# Designing a minibinder against bis(5'-nucleosyl)-tetraphosphatase

A phenylalanine stands out from a β-strand of our target, bis(5'-nucleosyl)-tetraphosphatase [asymmetrical]. Its ring offers a surface for hydrophobic side chains, and its backbone offers hydrogen bonding. We begin with a 70-residue minibinder that uses both.

Target sequence: MVEREISCGTIIFKRKNNKIFYLLLYKKASRGYRESWDFPKGNIEPGESEQETAAREAKEEAGITELVFLPKFKETIKIFYRKEGKLIVKEITFFLAETKQEQVKISFEHNDYRWASFNEALKLLTFKNSKDILTKAHNFLQNRPKQKTLI

Starting binder: MTIVEQLFFLLVEVLAAKDVPRVAKGYSGREQALTKEVADRLNKTLDGGDYVSNEEMEAAAQELYDKFQQ

Co-folded model of the target and the binder:
């Protein structure tokens, strides 16, 4: 039997000196899980919308409460993973949000965090689908109807 | 449902049960061996604590289809 999970997360970015930095969270390897760098995310709870879930998890996992969501970015992926011998199908919906908050307060479940440029984040992110989602988010930010970087 | 889609669900069932002969008993011995080869690779990823994307599952189903045709 295949179990199903629904999760929501946020690609959180900030702007500093006209550069974009993405928030990544780190977990050490534990009990059948490899170490990983990834975005804040978690399972949807009864009565929550997907964006409410994403915002709650950003607060719980990273202490980030000041988020301005970009309404035209919403990307859903489907993955398979094993937990306690069971195959799980997980749907993860990612939103994109800007923060001006400087302080990150990671939960006890995480061991570190980093504000990373696009290229640094691509290298750090553990999973291919996280890299793909970051690329979509970065392209979305670069192609907004606003000034592009000259050069 | 296309043949590749049927193989996608076969792979999902094989990954969940880890029992190719039982799950794929309507397939030939060659087809079962090819299914096991693809599933073993996916299980190595899953049992190693990594994720398999839906796109990777689709690609694996397509690979299995292509190998069935050889």
């Amino acid at each position: 039997m295949v179990e199903r999970e629904i999760s929501c997360g946020t690609i959180i970015f900030k702007r500093k000196n006209n550069k974009i930095f993405y928030l990544l969270l780190y977990k050490k390897a534990s009990r059948g899980y490899r170490e990983s760098w990834d975005f804040p995310k978690g399972n949807i709870e009864p009565g929550e919308s997907e964006q409410e879930t994403a915002a709650r998890e950003a607060k719980e996992e990273a202490g980030i409460t000041e988020l301005v969501f970009l309404p035209k970015f919403k990307e859903t992926i489907k993955i398979f993973y094993r937990k306690e011998g069971k195959l799980i199908v997980k749907e993860i919906t990612f939103f994109l949000a800007e923060t001006k908050q400087e302080q990150v307060k990671i939960s006890f479940e995480h061991n570190d965090y980093r504000w990373a440029s696009f290229n640094e984040a691509l290298k750090l992110l553990t999973f291919k689908n996280s890299k793909d989602i970051l690329t979509k988010a970065h392209n979305f930010l670069q192609n907004r109807p606003k000034q592009k970087t000259l050069i | 449902m296309t043949i590749v889609e049927q193989l996608f669900f076969l792979l999902v069932e094989v990954l969940a049960a880890k029992d190719v002969p039982r799950v794929a008993k309507g397939y030939s011995g060659r087809e079962q061996a090819l299914t096991k080869e693809v599933a073993d690779r996916l299980n190595k990823t899953l049992d190693g604590g990594d994720y398999v994307s839906n796109e990777e599952m689709e690609a694996a189903a397509q690979e299995l289809y292509d190998k069935f045709q050889q």

All structures and changes in binding described here are computed predictions, not laboratory measurements.

The phenylalanine is target F80. Binder residues F8 and V12 (helix 1), L46 (helix 3) and M57 (helix 4) gather around it, while binder V52 and N54 form backbone hydrogen bonds with target F80 and K78, respectively. Further along the strand, target R82 meets binder N43, D47 and the backbone of L15. Each variant is compared with the parent sequence, meaning the best design so far.

## 1. D47N/Y51H/M57N

Following D47N/Y51H/M57N, the target is predicted to be bound far worse than by the parent sequence. In the parent, D47 forms a salt bridge with target R82, loop residue Y51 lies against target I79, Y81 and F127, and M57 touches target F80.

The variant cannot be placed reliably, so its contacts are unknown. Removing both a charge and nonpolar surface is plausibly costly, but no single mutation can be blamed.

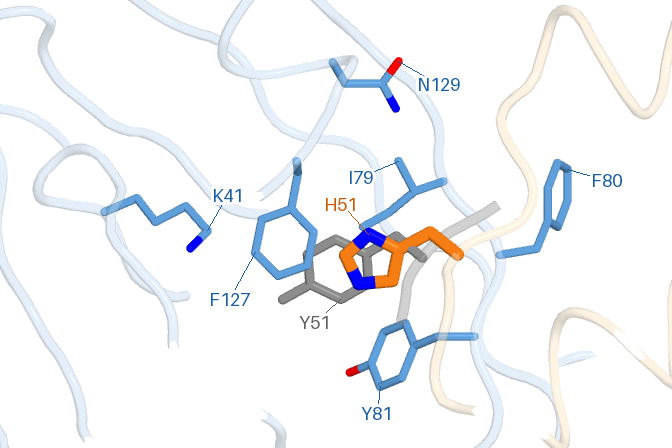
Y51H near target I79, Y81 and F127, with the old side chain in gray, the new one in orange and target residues in blue. Throughout, dashed lines are the polar contacts of just the one model drawn; the text goes by what most predictions agree on, which may be fewer bonds.

## 2. N43Q

The binder with N43Q should bind the target about as avidly as the parent sequence. The longer amide on helix 3 still hydrogen-bonds to target R82. Binder D47 loses its salt bridge and L46 loses contact with target R82 and L87, yet no clear penalty follows. We keep N43.

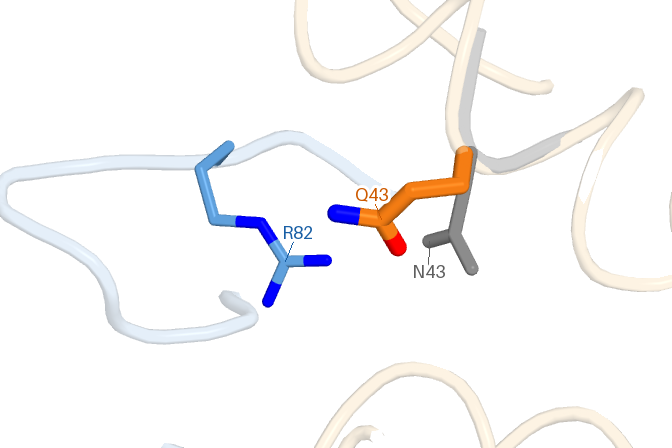
N43Q beside target R82.

## 3. L15K/A16I/Y51L

The L15K/A16I/Y51L variant, modelled with the target, is seemingly a much weaker binder. In the parent, the L15 backbone bonds to target R82, A16 touches target L87, and Y51 covers target I79, Y81 and F127.

No dependable binding geometry emerges. The added charge, the bulkier residue at 16 or the missing ring could each contribute, and the starting design remains the parent.

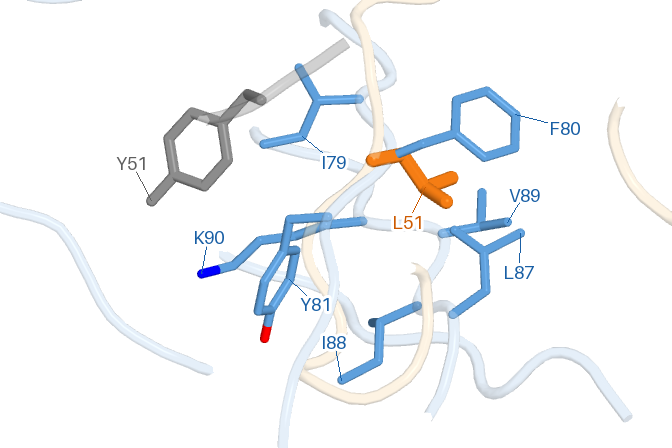
Y51L, with the variant superimposed on the earlier design's pose, near target I79, F80, Y81 and L87.

## 4. K18Q/Y51Q

In terms of predicted binding, K18Q/Y51Q is an improvement over the parent sequence. Loop residue K18 holds a positive charge near target R82, whereas neutral Q18 only grazes target R82 and G85. Q51 keeps the contacts with target I79 and F127 but leaves Y81, and binder L15 now rests on target L87.

Relief of repulsion and a better fit at 51 are both possible explanations, which this variant cannot separate. Both mutations are carried forward.

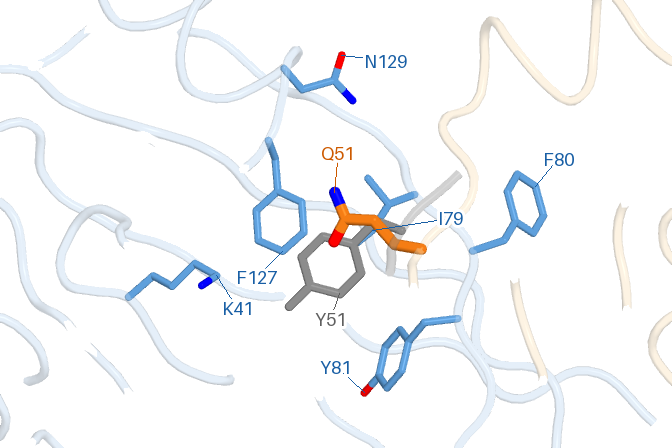
Y51Q among target I79, Y81, F127 and N129.

## 5. N54A

The N54A change is computed to be roughly neutral for binding. At this helix 4 position, alanine keeps both the backbone hydrogen bond and the packing with target K78. The asparagine amide therefore seems to add little. The parent is unchanged.

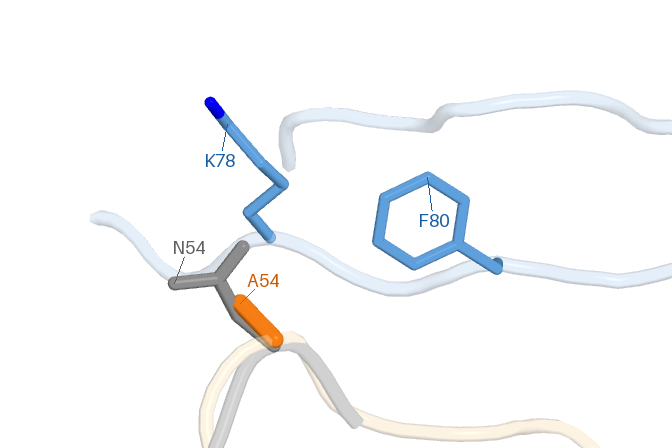
N54A beside target K78 and F80.

## 6. V52Y

Following V52Y, the target is expected to be bound worse than by the parent sequence. The backbone hydrogen bond from this loop position to target F80 survives, but binder L46 loses touch with target L87. Valine favors an extended backbone, and a large ring in its place may disturb nearby packing. V52 stays.

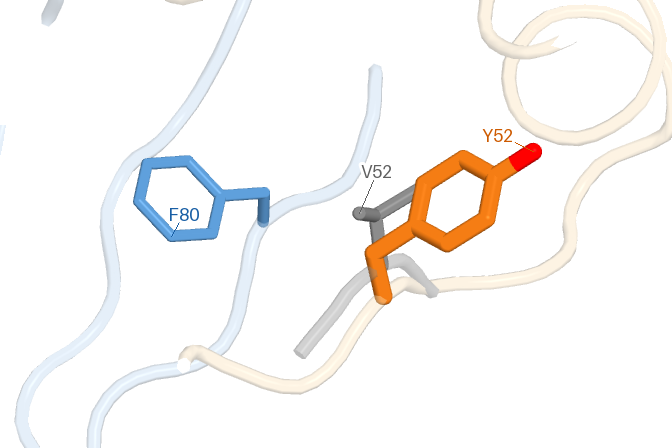
V52Y next to target F80.

## 7. Q18R

The binder with Q18R is predicted to bind about as avidly as the parent sequence. Arginine replaces a glancing contact with a positive charge near target R82, at no evident cost. This weakens the idea that relief of repulsion explains variant 4. We keep Q18.

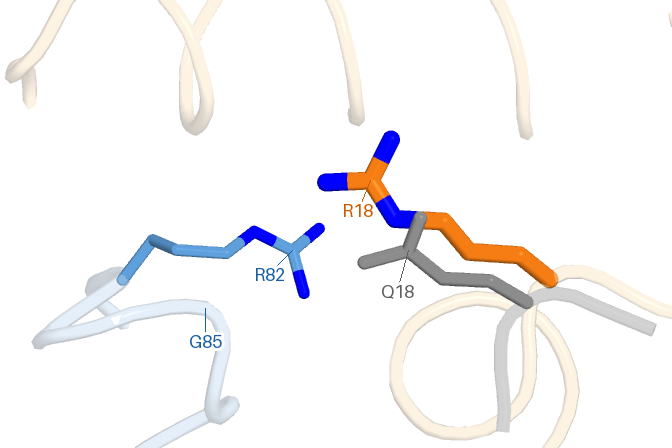
Q18R near target R82 and G85.

## 8. F8W/V12I/L46I

Modelled in complex with the target, the F8W/V12I/L46I variant appears to be a weaker binder. W8 and I12 contact target F80 as their predecessors do, and binder N54 now touches it too. I46 retains target Y81 and R82 but no longer reaches L87.

All these residues stay hydrophobic, so shape is the likely problem, although their effects are not separated here. None is kept.

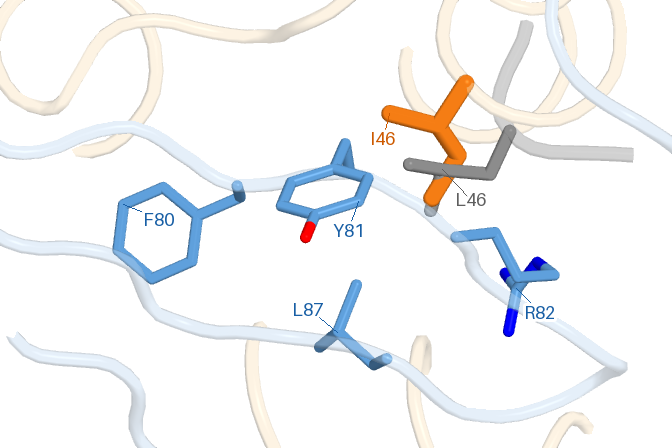
L46I with target F80, Y81, R82 and L87.

## 9. R22S/N43E/E58Q

For predicted binding, R22S/N43E/E58Q is neither a clear gain nor a clear loss relative to the parent sequence. Positions 22 (helix 2) and 58 (helix 4) have no persistent contact with the target before or after.

E43 turns a hydrogen bond to target R82 into a salt bridge, and binder Q18 settles against the same arginine. However, binder D47 loses its bridge to R82, and L46 its contact there. The arginine seems merely to exchange partners, and the parent stands.

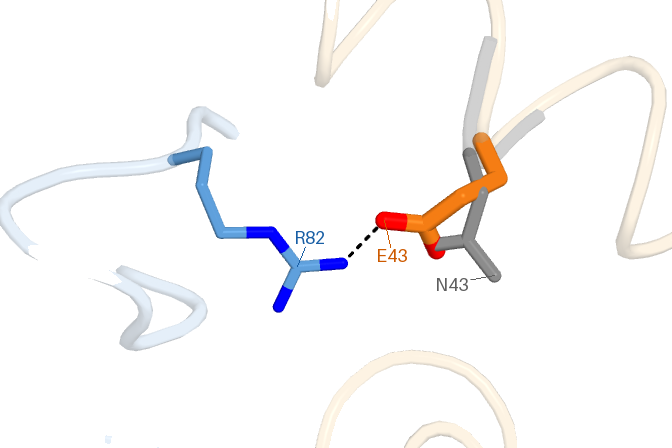
N43E beside target R82.

## 10. N54W

The N54W change is predicted to help binding. Tryptophan preserves the backbone bond and packing with target K78 and extends to target F80 and V89, although binder L15 slips off target L87.

Compare alanine, which makes little difference here. The broad indole probably helps by covering nonpolar surface that the smaller residues leave open. W54 joins the parent sequence.

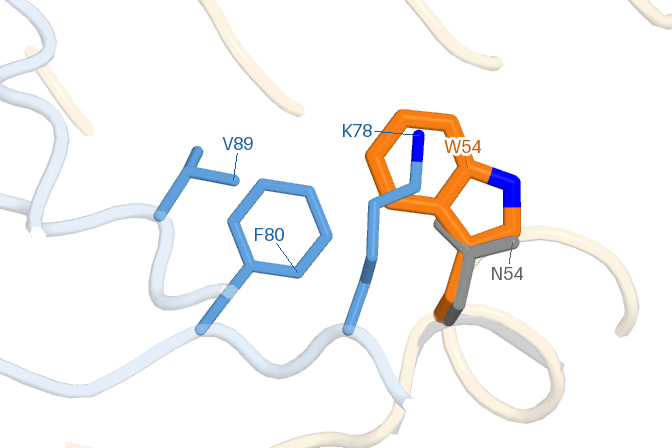
N54W with target K78, F80 and V89.

## 11. V12L/A16V/D50S

Following V12L/A16V/D50S, the target is expected to be bound better than by the parent sequence. On helix 1, L12 keeps target F80 and adds target V2, while V16 touches target M1 and L87 as alanine does. Binder L15 regains target L87. In the loop, S50 leans on target R34 where aspartate forms a salt bridge.

Fuller hydrophobic packing, the loop change or both may be responsible. All three mutations are carried forward.

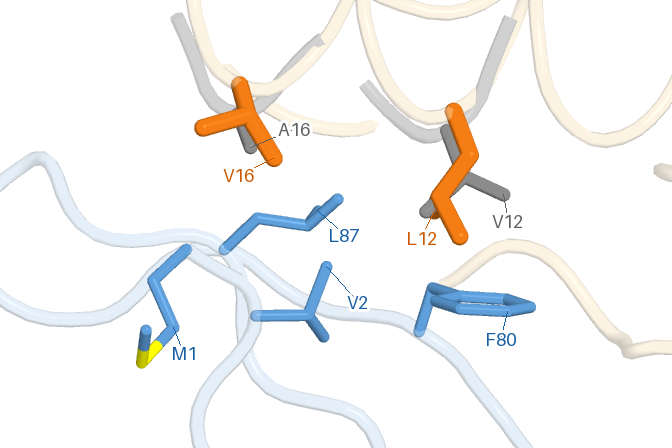
A16V and V12L near target M1, V2, F80 and L87.

## 12. S50D

The binder with S50D should, by prediction, bind less avidly than the parent sequence. The salt bridge to target R34 returns, while binder V16 loses target M1.

This reversal isolates position 50 and suggests that serine contributes to the preceding gain. An exposed salt bridge may not repay the cost of stripping water from its charges. S50 stays.

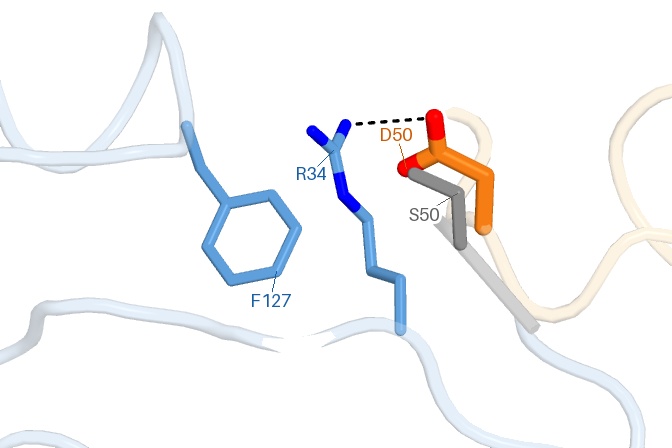
S50D near target R34 and F127.

## 13. Q51Y

The Q51Y variant, modelled on the target, is seemingly a far weaker binder. Tyrosine adds target Y81 to the contacts with I79 and F127. However, the parent's backbone hydrogen bond between binder G49 and target R34 disappears, as does the contact of S50 with R34.

The ring may gain its own packing by displacing the rest of the loop. Q51 stays, and the result points to Y51Q as the useful mutation in variant 4.

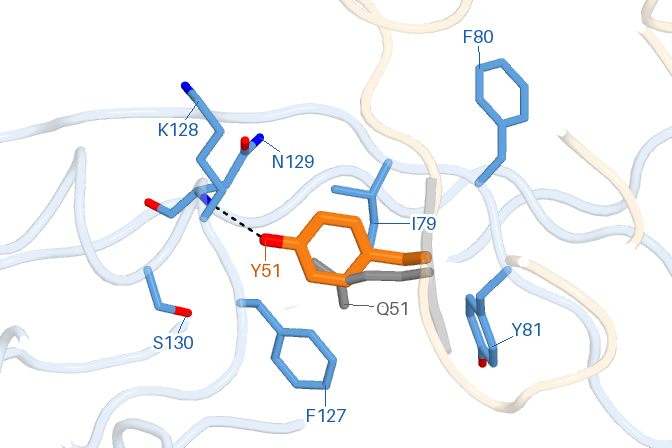
Q51Y among target I79, Y81, F127 and N129.

## 14. L46I

In terms of computed binding, L46I is a large step backward from the parent sequence. Leucine spans target F80, Y81, R82 and L87, whereas isoleucine reaches only Y81 and R82.

The two are isomers, but isoleucine branches closer to the backbone and apparently cannot fill the same space. This agrees with variant 8, now with the mutation isolated. We keep L46.

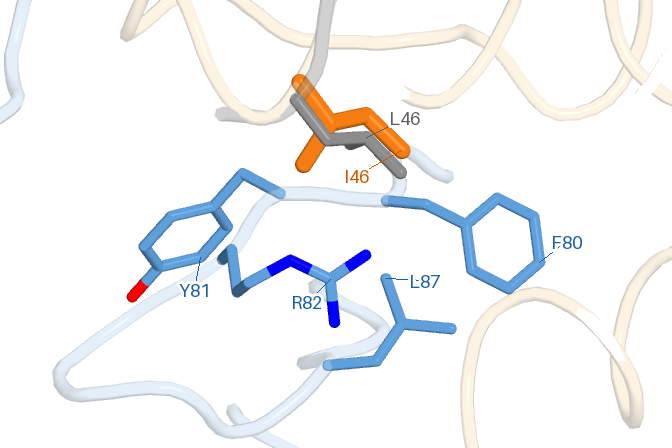
L46I against target F80, Y81, R82 and L87.

## 15. G49A/S50D/Q51L

The G49A/S50D/Q51L change is predicted to hurt binding severely. A49 touches target R34 but lacks glycine's backbone bond to it. D50 replaces serine's packing on R34 with a salt bridge, and L51 contacts target I79 and F127 as glutamine does.

Glycine may permit a loop shape that alanine resists. Still, S50D is unfavorable alone and Q51L may add to the loss, so the blame cannot be apportioned. None is kept.

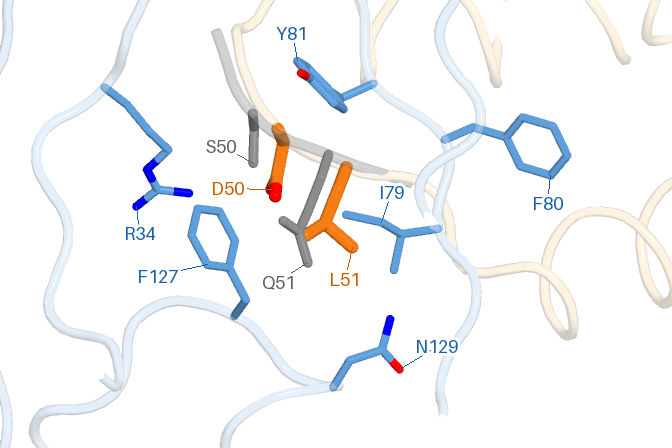
Q51L and S50D with target R34, I79, Y81 and F127.

## 16. Q51E

Following Q51E, the target is predicted to be bound far worse than by the parent sequence. Glutamate keeps target I79 but loses F127, and binder G49 and S50 lose their respective hydrogen bond and packing with target R34.

Glutamate and glutamine are nearly the same size, so the likely cause is a charge poorly accommodated beside nonpolar residues, or the loss of the amide's hydrogen-bond donor. Q51 is retained.

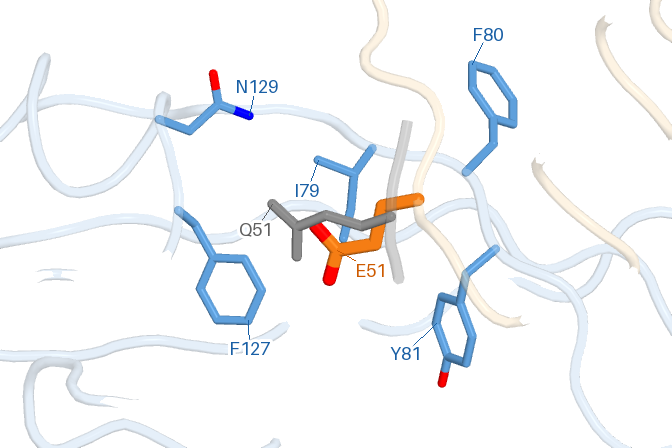
Q51E near target I79, F127 and N129.

## What this target wants from a binder

The best design is variant 11, which carries V12L/A16V/K18Q/D50S/Y51Q/N54W relative to the start. It is predicted to bind far better than the starting design, and its interface is modelled with confidence.

Final binder: MTIVEQLFFLLLEVLVAQDVPRVAKGYSGREQALTKEVADRLNKTLDGGSQVSWEEMEAAAQELYDKFQQ

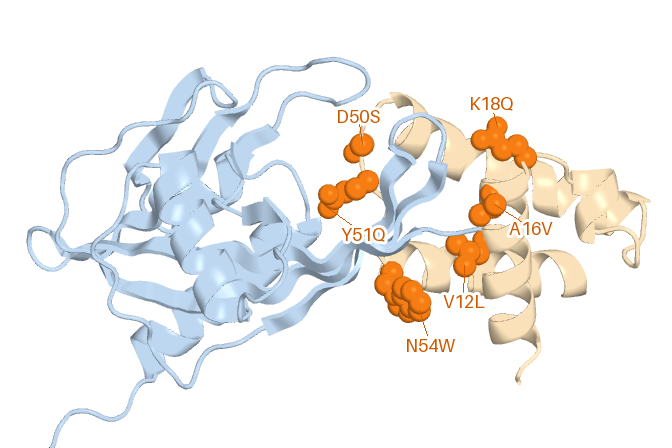
The whole final complex, with the target in pale blue, the binder in pale orange and side chains that differ from the start as orange spheres.

The predictions favor a hydrophobic enclosure around target F80, built from binder F8, L12, L46, W54 and M57, with L15 and V16 covering target L87. The clearest evidence is for leucine over isoleucine at 46 and for a large aromatic at 54. L12 and V16 are never tested alone.

They also favor backbone hydrogen bonds from binder V52 and W54 to the target strand, and from binder G49 to target R34. The loop fares best with glycine at 49, a small neutral serine at 50, an uncharged amide at 51 and valine at 52. Target R82 is held by binder N43, D47 and the L15 backbone, but this region tolerates the polar and charged replacements tried at 18 and 43.

The predictions disfavor tyrosine at 51 or 52 and acidic residues at 50 or 51. An added ring contact or salt bridge can accompany weaker predicted binding, so judge each mutation by what its neighbors lose as well as by what it gains.